# Editing an antibody Fv against an NtrC family response regulator

The target, from a Rhizobiaceae DNA-binding NtrC family response regulator: MYKRTVLIVEDDLLIRMVLADTLADEGYNVIEAGTVLEAVAVLGRRKIDAVITDVDMPGGLSGLDLARMISSSDMKVPVIITSGGSIVAPEELPSDAVFMPKPYGMNAISAMVGEMTAAETRKMAS

The starting Fv: VH: EVQLVQSGAEVKKPGESLKISCKGSGYTSTLYYIGWVRQMPGKGLEWMGMISLLDSNTRYSPSFQGQVTISADKSITTAYLQWSSLKASDTAMYYCARESLRGKELRKFPWGQGTLVTVSS VL: DIVMTQTPLSSPVTLGQPASISCRSSQSLESRYGGNSLSWLQQRPGQPPRLLIYKVSDRASGVPDRFSGSGAGTDFTLKISRVEAEDVGVYYCMQRLYESWTFGGGTKVEIK

Binder residues are labelled HC (heavy chain) or LC (light chain), and unlabelled residues belong to the target. Numbering runs sequentially along each chain, without an antibody numbering scheme. All structures and binding outcomes here come from computation, not measurement.

The site centres on a target strand, A97 to M100. In the starting model, CDR-H3 lies alongside it and forms backbone hydrogen bonds with A97, F99 and nearby S95. On one side, CDR-H1 meets the helix carrying M112 and E115, and CDR-H2 reaches M100. On the other, the light chain covers the stretch from S86 to L93 and a patch around V55 and L64.

## 1. LC Y33K/S39G

Once LC Y33K/S39G is in the sequence, affinity is predicted to be far lower than for the starting design. In CDR-L1, LC Y33 rests against V55, S62, L64, S86 and E92, with hydrogen bonds to D56 and S86 and a backbone hydrogen bond to R68. LC S39 hydrogen-bonds to E91.

The variant cannot be placed reliably on the target, so its contacts are unknown. A flexible, charged lysine is probably a poor substitute for a ring on this partly hydrophobic patch, although the glycine may also contribute. Neither edit is kept.

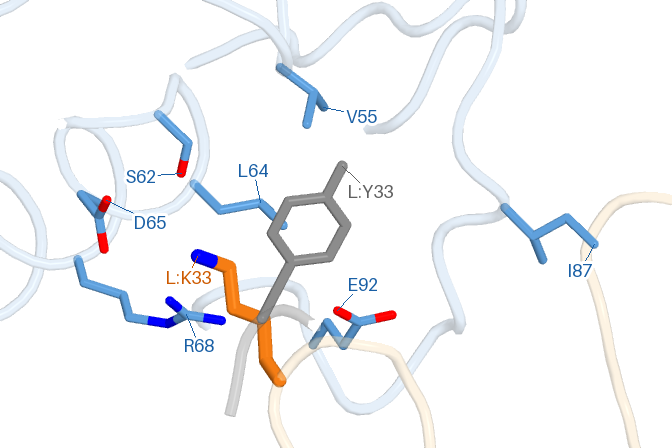
LC Y33K near V55, L64, R68 and E92, with the old side chain in gray, the new one in orange and target residues in blue. In every panel, a dashed line is a polar contact in that particular model; the text follows the consensus of the predictions, so the two can differ.

## 2. HC G103Y/L106S

With HC G103Y/L106S applied, predicted binding to the target is greatly reduced. Both positions lie in CDR-H3, where HC G103 pairs its backbone with that of A97 and HC L106 leans on P90 and E91. No dependable binding arrangement emerges after the change. Tyrosine may crowd the backbone pairing, while serine offers much less nonpolar surface than leucine. This variant cannot separate the two effects, and the starting design stays.

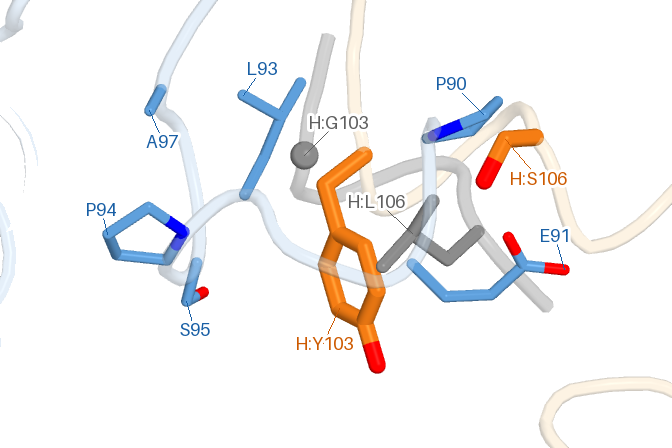
HC G103Y/L106S beside P90, E91, L93, S95 and A97.

## 3. HC Y33L/K104Y

For the HC Y33L/K104Y variant, the modelled interface binds about as well as before. HC Y33 in CDR-H1 only grazes P101, and leucine there makes no lasting contact. In CDR-H3, HC Y104 keeps the lysine's packing and backbone hydrogen bond with S95, which suggests that this contact depends little on the side chain. The hydrogen bond to E91 passes from LC S39 to LC S37. The edits are not carried forward.

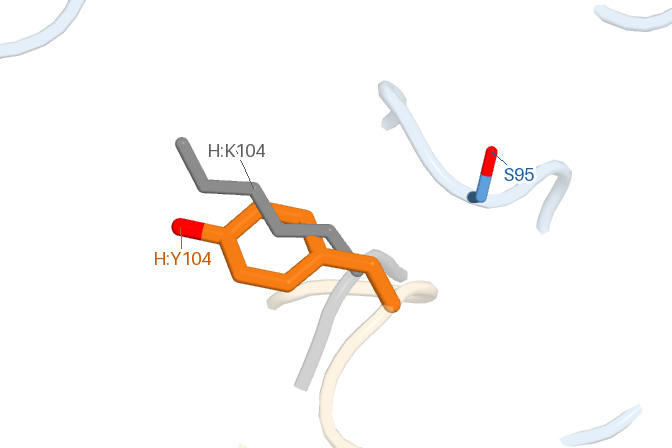
HC K104Y next to S95.

## 4. HC S29K/LC S31V

Once HC S29K/LC S31V is in place, affinity is expected to be roughly unchanged. In CDR-H1, HC K29 replaces the serine's hydrogen bond to E115 with packing and a salt bridge. In CDR-L1, LC V31 still touches E92 but lacks the hydroxyl that bonded to it.

Nearby, LC R32 gains a backbone hydrogen bond to E92, and LC Y33 trades its contacts with V55, D56 and S62 for D65 and R68. The gains and losses may cancel, and the starting design remains the best design so far.

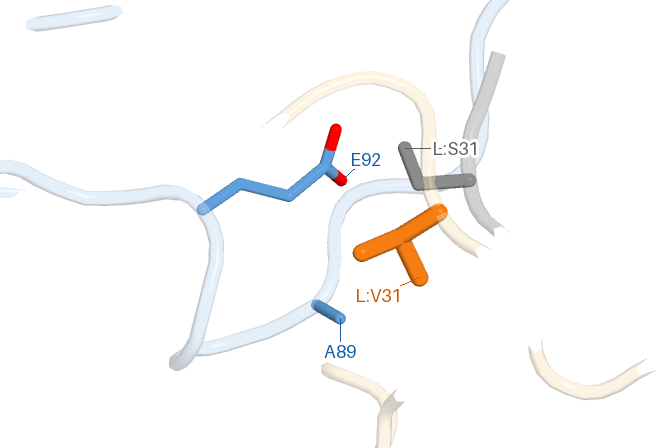
LC S31V with A89 and E92.

## 5. HC T30S

With HC T30S applied, computed binding is essentially maintained. HC T30 in CDR-H1 hydrogen-bonds to E115, whereas serine has no consistent contact with the target. That bond seems to add little, perhaps because HC S29 and HC L31 also engage E115. The edit is not kept.

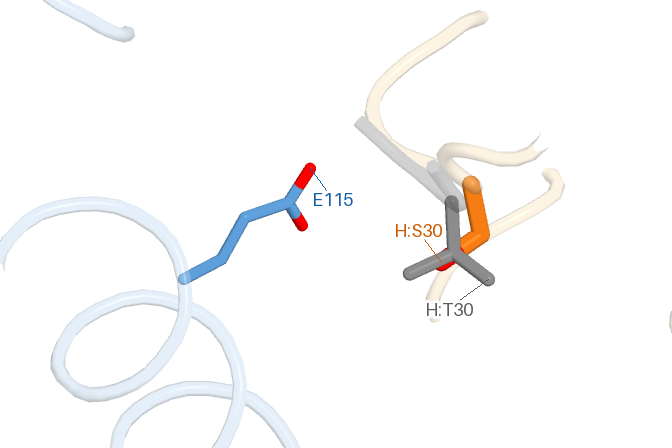
HC T30S near E115.

## 6. HC D55W

The HC D55W variant is predicted to bind far worse. HC D55 in CDR-H2 only brushes A108, and with tryptophan there the complex has no reliable model. So slight a contact does not explain the size of the loss. The large indole may not fit beside the helix, or the aspartate may help shape its own loop. HC D55 stays.

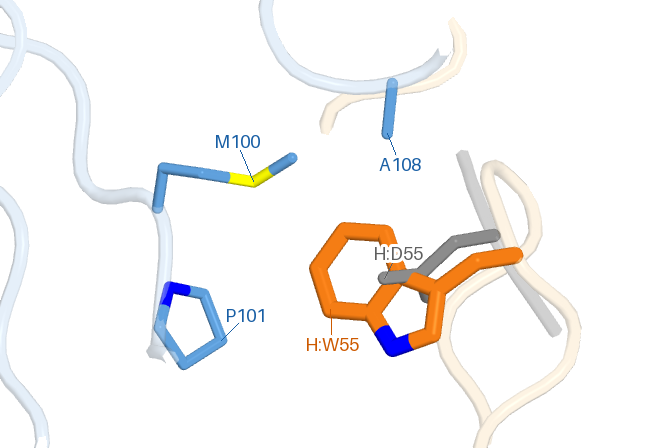
HC D55W, laid onto the earlier design's pose, with M100, P101 and A108.

## 7. HC G103L

Once HC G103L is in the sequence, predicted affinity is far lower. The glycine forms a backbone hydrogen bond with A97, while the leucine variant finds no convincing position on the target. Changing this residue alone is therefore enough to cause a large loss. Together with variant 2, this suggests that CDR-H3 needs glycine's small size or backbone freedom to lie against the strand. The edit is dropped.

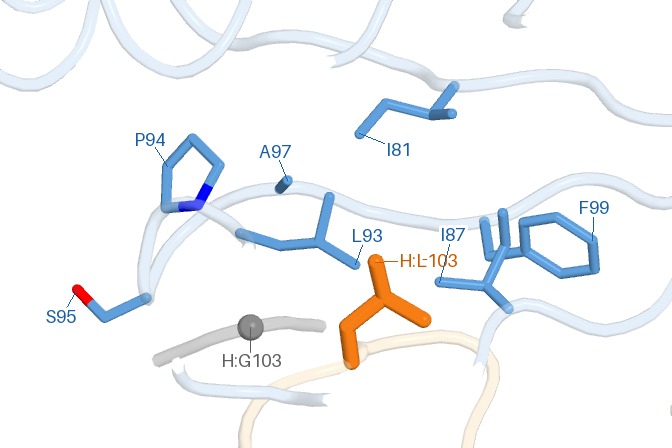
HC G103L among I87, L93, P94, A97 and F99.

## 8. HC Y33F/LC Y33F

With HC Y33F/LC Y33F applied, binding is predicted to be enhanced. Each edit removes a hydroxyl and preserves the ring. HC F33 now packs against P101, which the tyrosine hardly reached. LC F33 still rests on V55, S62, L64, S86 and E92, but gives up the hydrogen bonds to D56, S86 and R68. LC S37 gains a hydrogen bond to E91.

Ring packing appears to matter more here than the lost polar contacts, although neither edit can be credited alone. Both are kept, making this the best design so far.

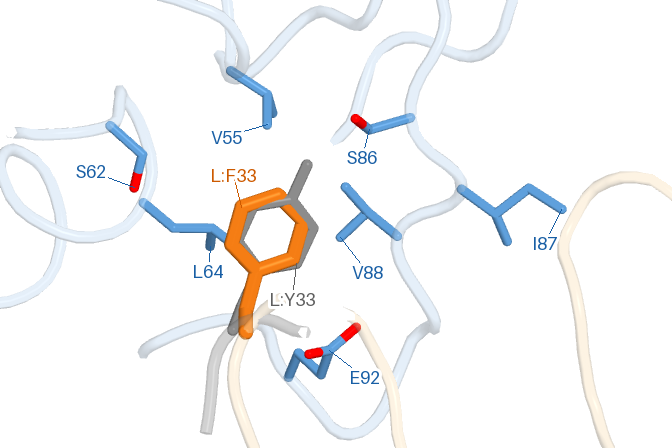
LC Y33F with V55, S62, L64, S86 and E92.

## 9. HC G103Y/L106S

For HC G103Y/L106S, now added to the design with both phenylalanines, the computed interface binds far worse. As in variant 2, the edits replace the glycine paired with A97 and the leucine against P90 and E91, and no trustworthy complex results. The phenylalanines evidently do not compensate for this change to CDR-H3, and the pair is dropped again.

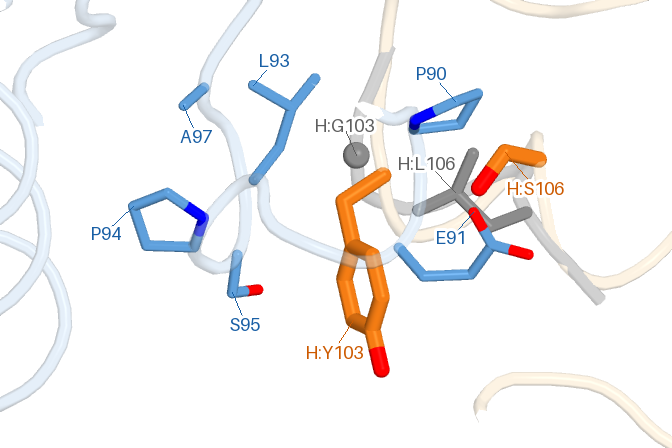
HC G103Y/L106S alongside P90, E91, P94 and A97.

## 10. HC L54K/R59K

Once HC L54K/R59K is in CDR-H2, affinity is expected to be lower. HC L54 sits against M100 and A108, but lysine leaves them and only skims P101 and P103. HC R59 lightly touches P101 and K102, and its replacement holds no steady contact.

HC S29 and HC L31 also lose their contacts with E115, and HC F33 its packing on P101, while new contacts form with V98, R68 and V88. Putting a charge on the nonpolar M100 and A108 surface is a plausible cause, though that edit is not tested alone. Neither is kept.

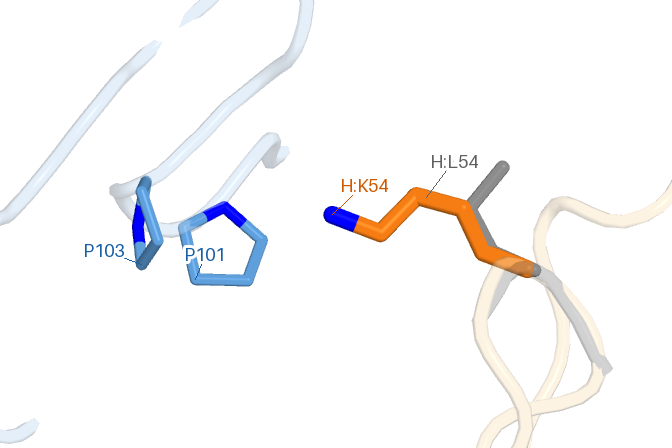
HC L54K near P101 and P103, with the old binder laid onto the new pose.

## 11. HC S52L

With HC S52L applied, modelled binding is enhanced. HC S52 in CDR-H2 has no regular contact with the target, whereas leucine reaches P101, which HC F33 also contacts. Elsewhere, LC E99 gains packing against I87. The gain belongs to this single edit, probably because a longer, nonpolar side chain helps cover the proline ring. HC S52L joins the best design so far.

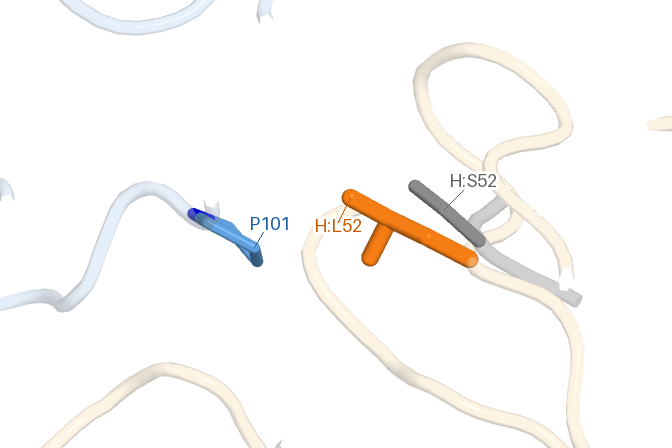
HC S52L beside P101.

## 12. HC L101I/LC S39M

The HC L101I/LC S39M variant is predicted to bind worse. In CDR-H3, HC I101 retains the backbone hydrogen bond with F99, but its side chain meets V98 where leucine lay on F99 and P101. In CDR-L1, LC M39 loses the serine's hydrogen bond to E91 and finds no steady partner.

HC T30 gains hydrogen bonds to E115 and HC L54 shifts from A108 to A111. Meanwhile, HC R102 loses a salt bridge with E115, and LC Y98 comes off P90. Isoleucine branches close to the backbone and may fit the strand less well, but the methionine could share responsibility. Both edits are dropped.

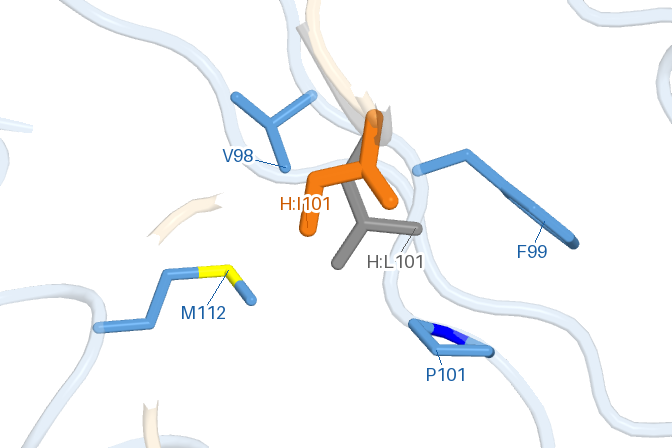
HC L101I with V98, F99, P101 and M112.

## 13. HC L54F/LC R32S

Once HC L54F/LC R32S is in the sequence, computed affinity is far lower. HC F54 keeps M100 and A108 and extends to A111 and M112. In CDR-L1, LC R32 has a salt bridge with D56 and a hydrogen bond to S86. Serine instead lies against S86 and I87 and bonds to the I87 backbone.

New contacts appear with V98, V88 and E92, but HC R102 loses its salt bridge with E115, LC F33 its packing on E92, and LC S39 its bond to E91. The lost charge pairs may outweigh the added packing, or the larger ring may displace the binder. Neither edit is carried forward.

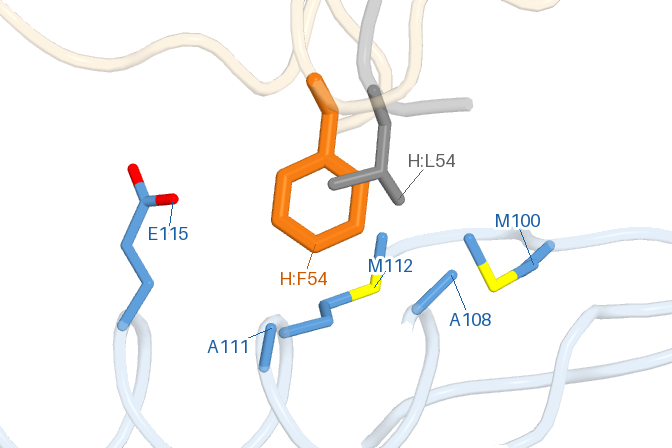
HC L54F with M100, A108, A111 and M112.

## 14. HC E99Q/LC G35A

With HC E99Q/LC G35A applied, binding is expected to be enhanced. In CDR-H3, HC E99 rests on P90, while glutamine only grazes it. In CDR-L1, LC G35 scarcely reaches E92, but alanine packs against E91 and E92 and makes a backbone hydrogen bond to E92. LC S39 loses its bond to E91, which therefore seems dispensable.

The added methyl group may seat the loop more closely, and removing a negative charge may help near this acidic stretch. Their contributions are not separated, and both edits are kept.

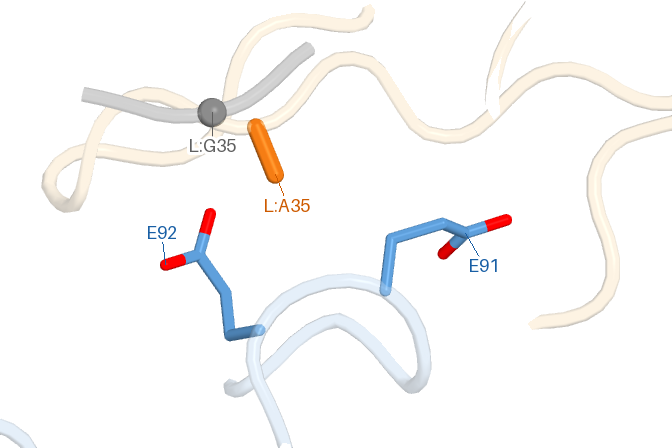
LC G35A next to E91 and E92.

## The resulting design

Variant 14 is the best overall and is predicted to bind far better than the starting design. It carries HC Y33F/S52L/E99Q and LC Y33F/G35A.

Its sequence: VH: EVQLVQSGAEVKKPGESLKISCKGSGYTSTLYFIGWVRQMPGKGLEWMGMILLLDSNTRYSPSFQGQVTISADKSITTAYLQWSSLKASDTAMYYCARQSLRGKELRKFPWGQGTLVTVSS VL: DIVMTQTPLSSPVTLGQPASISCRSSQSLESRFGANSLSWLQQRPGQPPRLLIYKVSDRASGVPDRFSGSGAGTDFTLKISRVEAEDVGVYYCMQRLYESWTFGGGTKVEIK

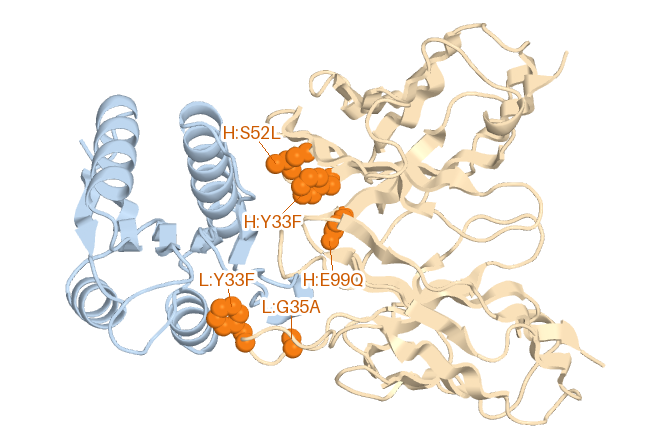
The whole final complex, with the target in pale blue, the binder in pale orange and side chains that differ from the start as orange spheres.

## What this target wants from a binder

The predictions favor a CDR-H3 whose backbone pairs with the target, through HC L101 to F99, HC G103 to A97 and HC K104 to S95. Glycine is preferred at HC 103, whereas HC 104 appears tolerant. Leucine is the safer choice at HC 101 and HC 106, although each is changed only alongside another edit.

Beside this pairing, the models favor nonpolar side chains: HC F33 and HC L52 on P101, HC L54 on M100 and A108, and the LC F33 ring on V55 and L64. In the best model, acidic D56 and E115 pair with LC R32 and HC R102, respectively. Around P90 to E92, a small LC A35 and a neutral HC Q99 are favored together.

The predictions argue against bulky residues at HC 103 and tryptophan at HC 55. With less certainty, since the evidence comes from paired edits, they also disfavor lysine at LC 33, lysine or phenylalanine at HC 54, and removal of LC R32.